# Variants of a minibinder against Bacillus subtilis disulfide bond formation protein D

The target was disulfide bond formation protein D from Bacillus subtilis.

Target sequence: NDAVSGQPSIKGQPVLGKDDAPVTVVEFGDYKCPSCKVFNSDIFPKIQKDFIDKGDVKFSFVNVMFHGKGSRLAALASEEVWKEDPDSFWDFHEKLFEKQPDTEQEWVTPGLLGDLAKSTTKIKPETLKENLDKETFASQVEKDSDLNQKMNIQATPTIYVNDKVIKNFADYDEIKETIEKELKGK

Starting binder sequence: MKKKILKVKLKSGEVKTVAVPDKVTKEEAKKLVEDLIELYKAAGMDPALLEDIKEAYVKNAVGRGGFLLLQDFADILDALRERNNIEEVYLEEE

Modelled complex:
């Protein structure tokens, strides 16, 4: 794994958990990535139950856009949700991954994102669609892209526990042990 | 039988080709993943993450189809083209 060692900045990024949690877990992920969907469904809930809910871990998500226009549209929508209705972000985030189909055809559309915002947030679908068209949140997406390049992200999901890169995102025992070691060092 | 073909032109001019049908046996999926790992190496990319989780990719290709896996990698290679030893990425159907 060629990702750069060192703790990625979470300034301005979505965060779940207590601000003073001693360990930070960061996912560099892409809403169109099949492995990221697996992480969201199979691994993230365990991190939440075992660490986030207990105040030990705060979790952050940084957008990666490996899959073209759809990845970018999803990233723009997620940045709008974080800015305008942060309390709803993690529900929107989870439900967006759930919408990912088992096809290579384009599925991320302004219509789908608007419907999702309607069902999970306080944001009106018309407002979201207008901001997608105008790329109102492009600067935040560009900041994510800059961080991805700085950390040399070459695969998704790439998971950091503090400054440590996880080798196997699907191995919860590795993630849990790494978090536990970092907690002991705090 | 329909095949999807990934062609990657390296900056040296060398072209690497990976082709797969959508429905694959376990052995065909294994070869696909191994070919993709070798493509990462030729592109100057670090395949370590892929090697650590290759059995999960094999299962995905068998269960979800070879086309989805090939498209996923084509997108990643194209997105990272400028940072690596890649000149162009082409995806075709036969």
């Amino acid at each position: 794994n060629d990702a750069v060692s060192g703790q990625p900045s979470i300034k301005g990024q979505p965060v779940l958990g207590k601000d003073d949690a001693p360990v930070t877990v960061v996912e560099f992920g892409d809403y169109k990535c099949p492995s990221c969907k697996v992480f969201n469904s199979d691994i993230f809930p365990k991190i939440q139950k075992d660490f986030i809910d207990k105040g030990d871990v705060k979790f952050s998500f940084v957008n990666v856009m490996f899959h073209g226009k759809g990845s970018r549209l999803a990233a723009l929508a997620s940045e709008e949700v974080w800015k305008e209705d942060p309390d709803s972000f993690w529900d929107f985030h989870e439900k967006l991954f759930e919408k990912q189909p088992d096809t290579e055809q384009e599925w991320v559309t302004p219509g789908l994102l608007g419907d999702l915002a309607k069902s999970t947030t306080k944001i009106k679908p018309e407002t979201l669609k207008e901001n997608l068209d105008k790329e109102t949140f492009a600067s935040q997406v560009e900041k994510d892209s800059d961080l991805n390049q700085k950390m040399n992200i070459q695969a998704t999901p790439t998971i950091y526990v503090n400054d440590k890169v996880i080798k196997n995102f699907a191995d919860y025992d590795e993630i849990k042990e790494t978090i536990e070691k970092e907690l002991k060092g705090k | 039988m329909k095949k999807k073909i990934l062609k990657v032109k390296l900056k040296s001019g060398e072209v690497k080709t990976v082709a797969v049908p959508d429905k694959v046996t376990k052995e065909e999926a294994k070869k696909l993943v191994e070919d993709l790992i070798e493509l990462y190496k030729a592109a100057g990319m670090d395949p370590a993450l892929l090697e650590d989780i290759k059995e999960a990719y094999v299962k995905n290709a068998v269960g979800r189809g070879g086309f989805l896996l090939l498209q996923d990698f084509a997108d990643i290679l194209d997105a990272l083209r400028e940072r690596n030893n890649i000149e162009e990425v082409y995806l075709e159907e036969e």

All structures and binding effects came from computation rather than experiment.

## 1. R64K+D72H

In the starting binder, R64 formed a salt bridge with target D102, while D72 lay against target P34 and hydrogen-bonded to H67. Replacing both was expected to leave affinity about the same. K64 found no stable partner, whereas H72 kept the aspartate's contacts and added target C33, so a loss and a gain may have cancelled. The starting design remained the running best.

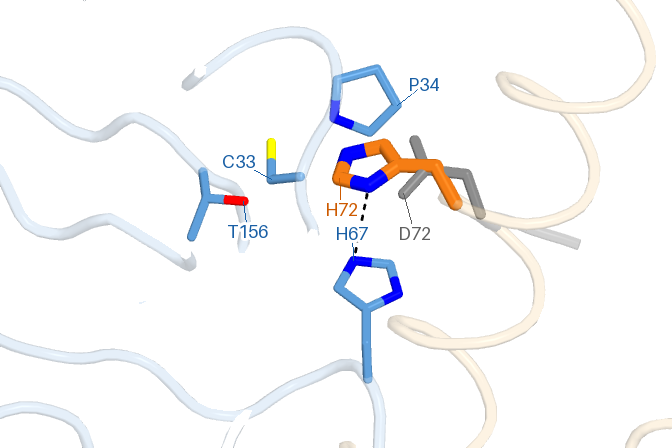
D72H, with the old side chain in gray, the new one in orange, and target C33, P34, H67 and T156 in blue. These views use one predicted model apiece and draw its polar contacts as dashes; the text counts only contacts that most of the models share.

## 2. M45S+D72K

Binder loop residue M45 only grazed target Q154, and D72 in helix 3 met target P34 and H67. This variant was expected to reduce affinity greatly and was discarded. No reliable binding mode emerged. A long, positive lysine may fit poorly beside target H67, but neither replacement was tested alone.

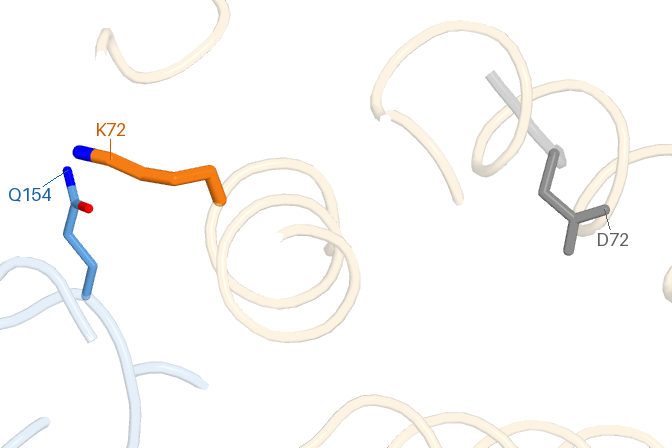
D72K, with the old binder superimposed on the new pose and target Q154 drawn.

## 3. D46S+L80N

Binder D46 sat in a loop beside the like-charged target D2, and L80 in helix 3 rested on target F66 and Q154. Together the replacements were expected to reduce affinity, and neither was kept. The binder could not be placed with confidence. Losing the leucine's nonpolar contact plausibly outweighed any relief of charge repulsion.

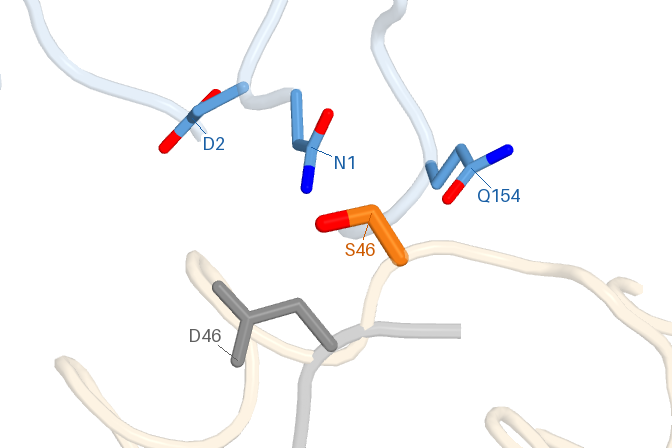
D46S, shown with target N1, D2 and Q154.

## 4. L80N

Binder L80, which covered target F66 and Q154, was now replaced alone. Expected affinity fell, leaving the running best unchanged. The pose was again uncertain, but this replacement was sufficient for a loss, probably because a polar amide substitutes poorly for leucine against an aromatic ring.

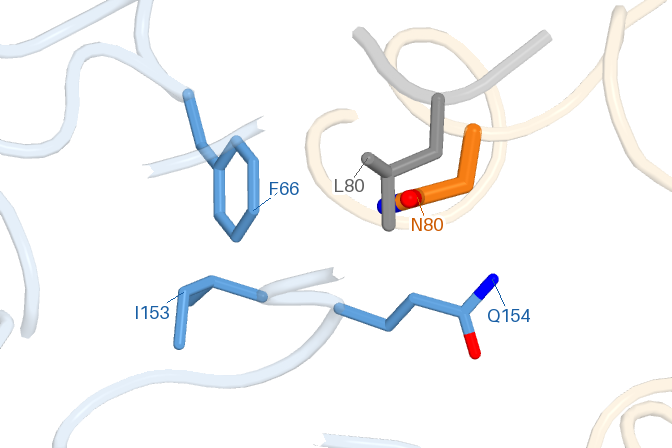
L80N, shown with target F66, I153 and Q154.

## 5. I53N+F67K

Binder I53 in helix 2 lay against target N168 and F169, while F67 in helix 3 scarcely reached target E104. The pair was expected to enhance affinity greatly and became the running best. N53 retained the packing and added hydrogen bonds to the backbone of target K167 and F169. Binder L49 and Y57 also met target F169, and binder D52 gained a backbone hydrogen bond to target N168. Since binder K67 stayed peripheral, an amide satisfying the target loop's backbone seemed the likelier cause, although it was not isolated.

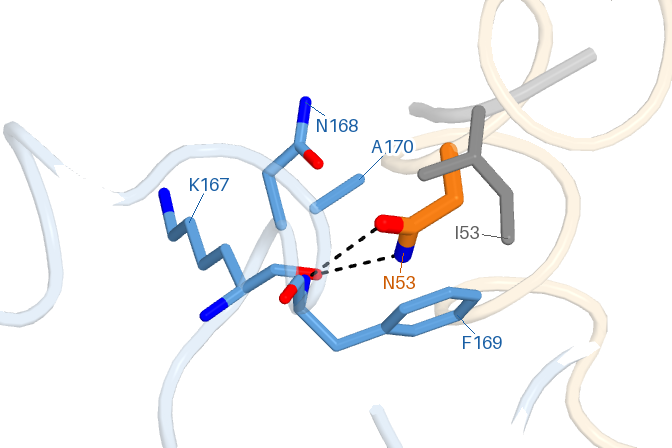
I53N beside target K167, N168, F169 and A170.

## 6. N60I

Binder N60, in helix 2, made only glancing contact with target S35. A large enhancement of affinity was expected from isoleucine, which was carried forward. I60 packed against target P34 and V38, and binder A56 gained contact with target F169. Burying these nonpolar surfaces probably more than repaid a lost hydrogen bond from binder Y40 to the backbone of target Q154.

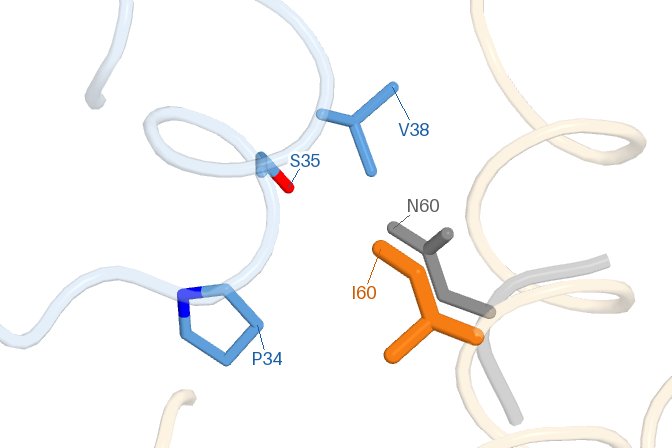
N60I beside target P34, S35 and V38.

## 7. R64Y

In the running best, R64 of helix 2 formed a salt bridge with target D102 and hydrogen bonds to Q100 and the P101 backbone, close to the like-charged K37. Tyrosine was expected to reduce affinity and was rejected. Y64 lay on target P34 and D102 without those bonds, and binder I60 lost target V38. As lysine had been tolerated without steady contacts in variant 1, the bulky ring's disturbance of nearby packing may have mattered more than the missing bonds.

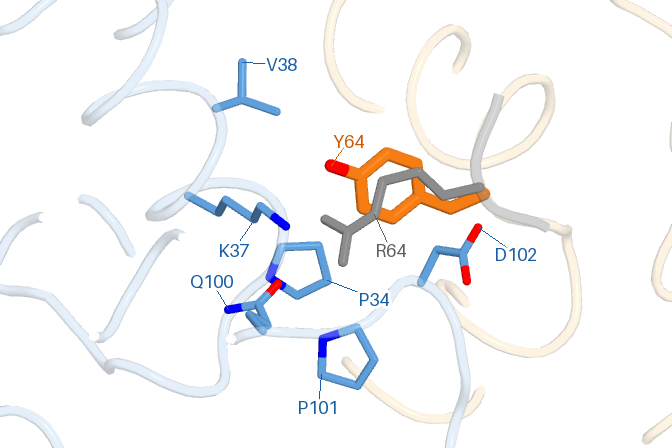
R64Y among target P34, K37, V38, Q100, P101 and D102.

## 8. R83K

Binder R83 in helix 3 merely brushed target N152. No appreciable change in affinity was expected, and the running best stood. K83 made a similarly faint contact with target Q149, suggesting that this edge position contributed little with either basic residue.

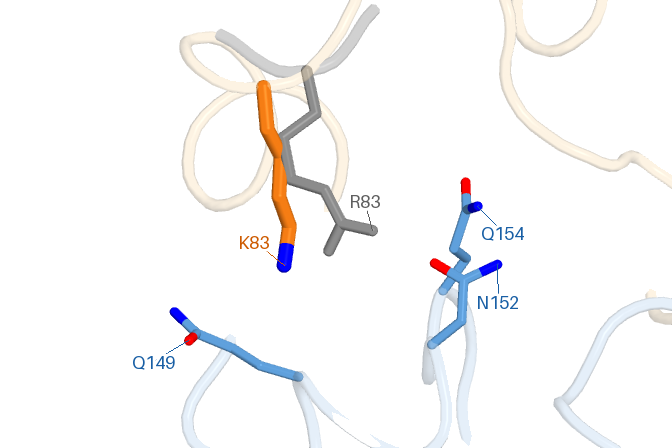
R83K near target Q149, N152 and Q154.

## 9. L49F

Binder L49 in helix 2 contacted target A155 and F169. Phenylalanine was expected to enhance affinity, and this variant became the running best. F49 kept both partners and extended to target T156 and P157. The larger ring probably filled the space between the two target loops more completely, even though binder Y57 lost contact with target F169.

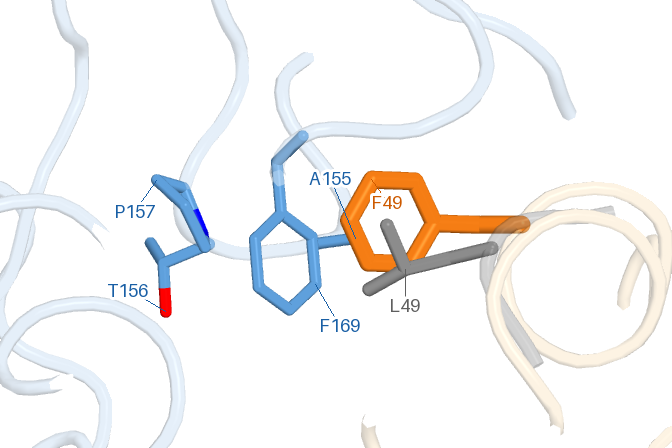
L49F among target A155, T156, P157 and F169.

## 10. R64H

This replacement removed the binder arginine that bonded to target Q100, P101 and D102. Expected affinity was essentially unchanged, so R64 was retained. H64 packed against target D102 and hydrogen-bonded to it. Unlike tyrosine, the smaller ring left binder I60 on target V38, which may explain its tolerance.

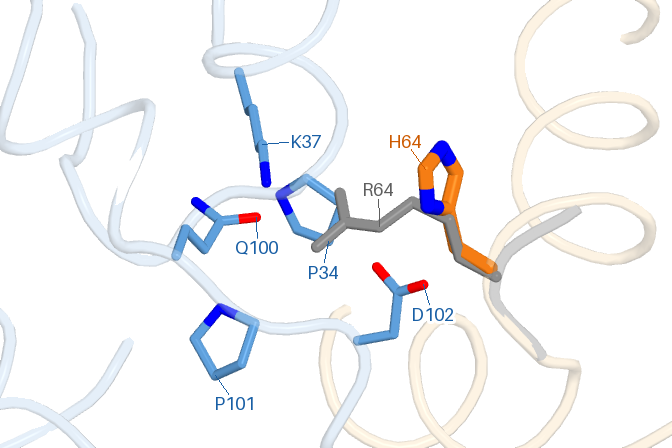
R64H with target P34, K37, Q100, P101 and D102.

## 11. E34D+L68Y

Binder E34 in helix 1 had no persistent target partner, whereas L68 in helix 3 touched target P34, D102 and E104. The variant was expected to bind about as well as the running best and was not adopted. D34 remained out of contact, and Y68 added target T103. Binder R64 traded its salt bridge with target D102 for a hydrogen bond to that residue's backbone, perhaps offsetting the extra packing.

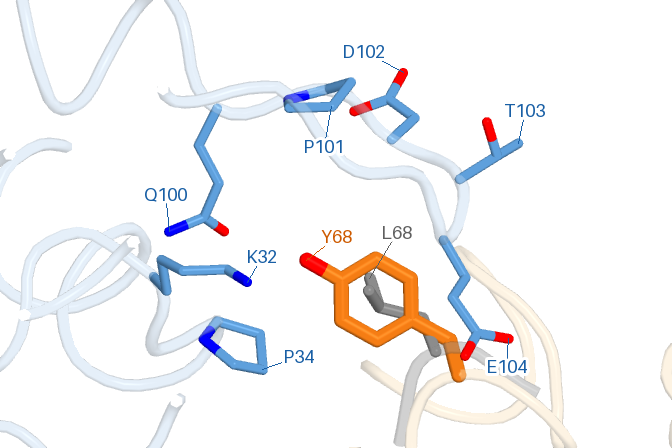
L68Y with target K32, P34 and Q100 through E104.

## 12. I76M

Binder I76 in helix 3 rested against target F66. Methionine was expected neither to enhance nor to reduce affinity appreciably, and isoleucine stayed. M76 met the same ring, suggesting that either nonpolar side chain could cover it. Binder R83 and N84 gained hydrogen bonds to target I153 and Q154, respectively, while binder F49 lost target T156 and P157.

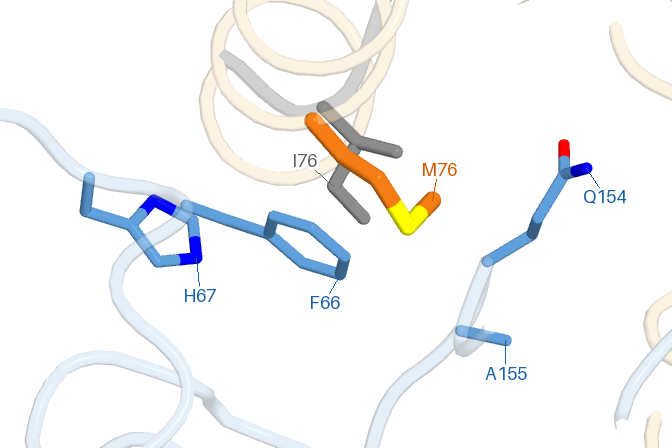
I76M with target F66, H67, Q154 and A155.

## 13. N53Y+D72W

Binder N53 hydrogen-bonded to the backbone of target K167 and F169, and binder D72 to target H67. A large reduction in affinity was expected, and both replacements were dropped. Y53 bonded to target N168 and F169 but no longer to K167, while W72 kept target P34 but lost H67. Binder F49 also lost target T156, P157 and F169. The large rings may have pushed the surfaces out of register, though their separate effects were unresolved.

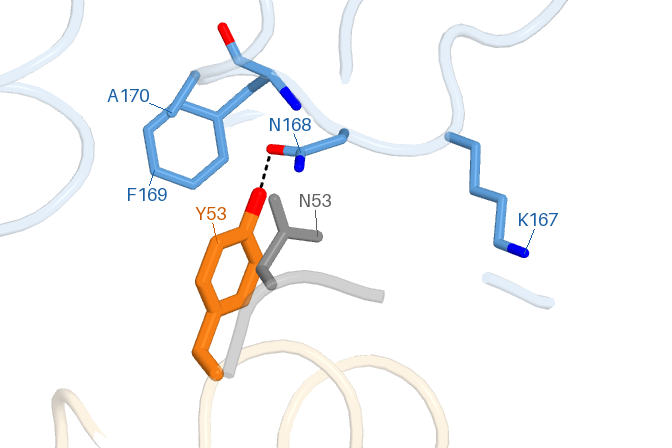
N53Y beside target K167, N168, F169 and A170.

## 14. D75L

Binder D75 in helix 3 touched target H67 and hydrogen-bonded to it. With leucine, expected affinity stayed level, and the running best was kept. L75 preserved the packing without the bond, while binder Q71 gained a hydrogen bond to the backbone of target E104. The original bond thus appeared dispensable or readily compensated.

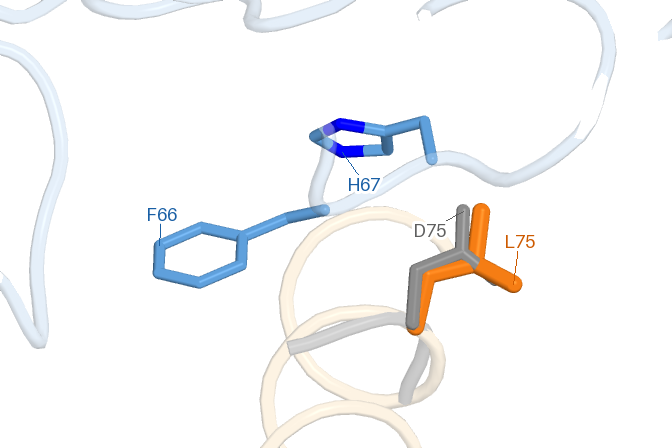
D75L beside target F66 and H67.

## 15. D52S+L80N

Binder D52 in helix 2 touched target K167 and made a backbone hydrogen bond to N168; binder L80 lay on target F66 and Q154. The pair was expected to have little effect on affinity and was not carried forward. S52 kept both interactions, but N80 only skimmed the leucine's partners. Binder R83 and N84 newly engaged target Q154. That compensation, or firmer anchoring by helix 2, may explain why L80N was tolerated here, unlike in variant 4, although a contribution from D52S could not be excluded.

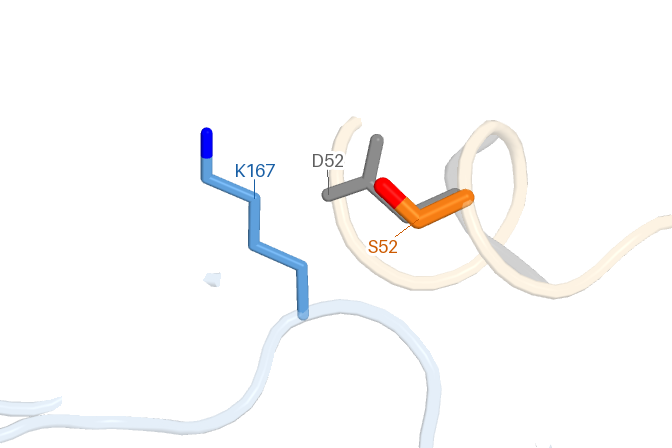
D52S beside target K167.

## 16. L68Y

Binder L68, in contact with target P34, D102 and E104, was replaced on its own. Affinity was expected to remain similar, so leucine was retained. Y68 gained target T103 but lost D102, and the salt bridge from binder K4 to target E104 disappeared. The larger side chain seemed to redistribute contacts without net benefit.

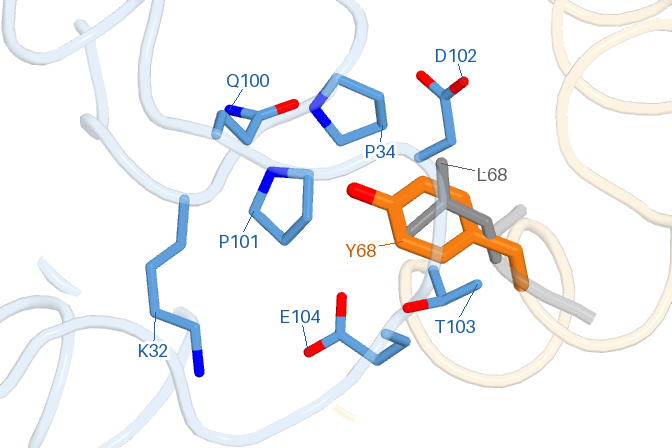
L68Y among target K32, P34 and Q100 through E104.

## 17. K67G+D72E

Binder K67 lay at the fringe of target E104, while D72 touched target P34 and hydrogen-bonded to H67. These replacements were expected to be roughly neutral for affinity and were not kept. G67 remained marginal, and E72 contacted both partners without the hydrogen bond. Binder K4 lost its salt bridge to target E104, which instead gained a backbone hydrogen bond from binder L68. Fit at position 72 may therefore have mattered more than its particular bond.

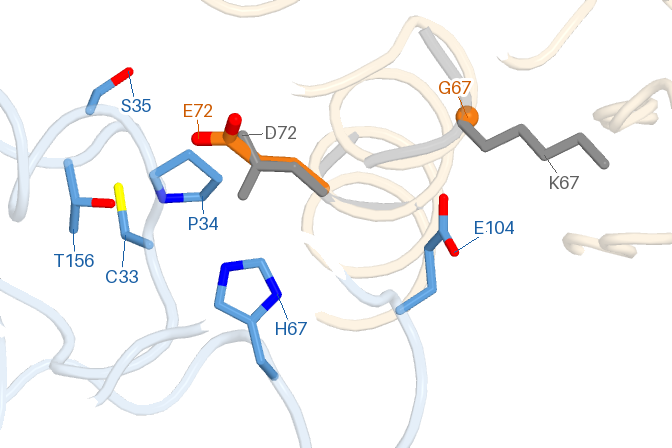
D72E and K67G with target C33, P34, S35, H67, E104 and T156.

## The best design and what the target favors

Variant 9 was the best overall, carrying I53N+F67K+N60I+L49F. Its interface was confidently modelled, and its replacements were expected to enhance affinity greatly over the start.

Final binder sequence: MKKKILKVKLKSGEVKTVAVPDKVTKEEAKKLVEDLIELYKAAGMDPAFLEDNKEAYVKIAVGRGGKLLLQDFADILDALRERNNIEEVYLEEE

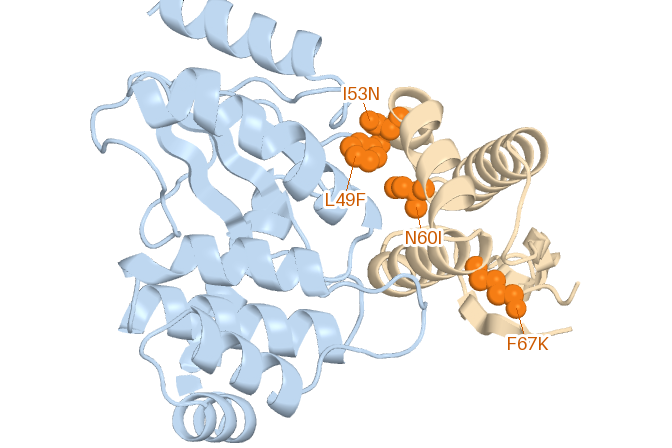
The final complex, with the target in pale blue, the binder in pale orange and the side chains that differ from the start as orange spheres.

The predictions favored three features on binder helix 2: an aromatic ring at 49 between target P157 and F169, a branched nonpolar residue at 60 against target P34 and V38, and probably a small amide at 53 bonding to the backbone of target K167 and F169. Arginine or histidine suited position 64, facing target D102.

On helix 3, they favored nonpolar residues at 76 and 80 over target F66, although the need for L80 depended on context. Aspartate, glutamate or histidine fitted at 72, between target P34 and H67, and positions 67, 68, 75 and 83 tolerated the replacements tried. The predictions argued against tyrosine at 64 and, on the evidence of paired replacements only, against tyrosine at 53 and lysine or tryptophan at 72.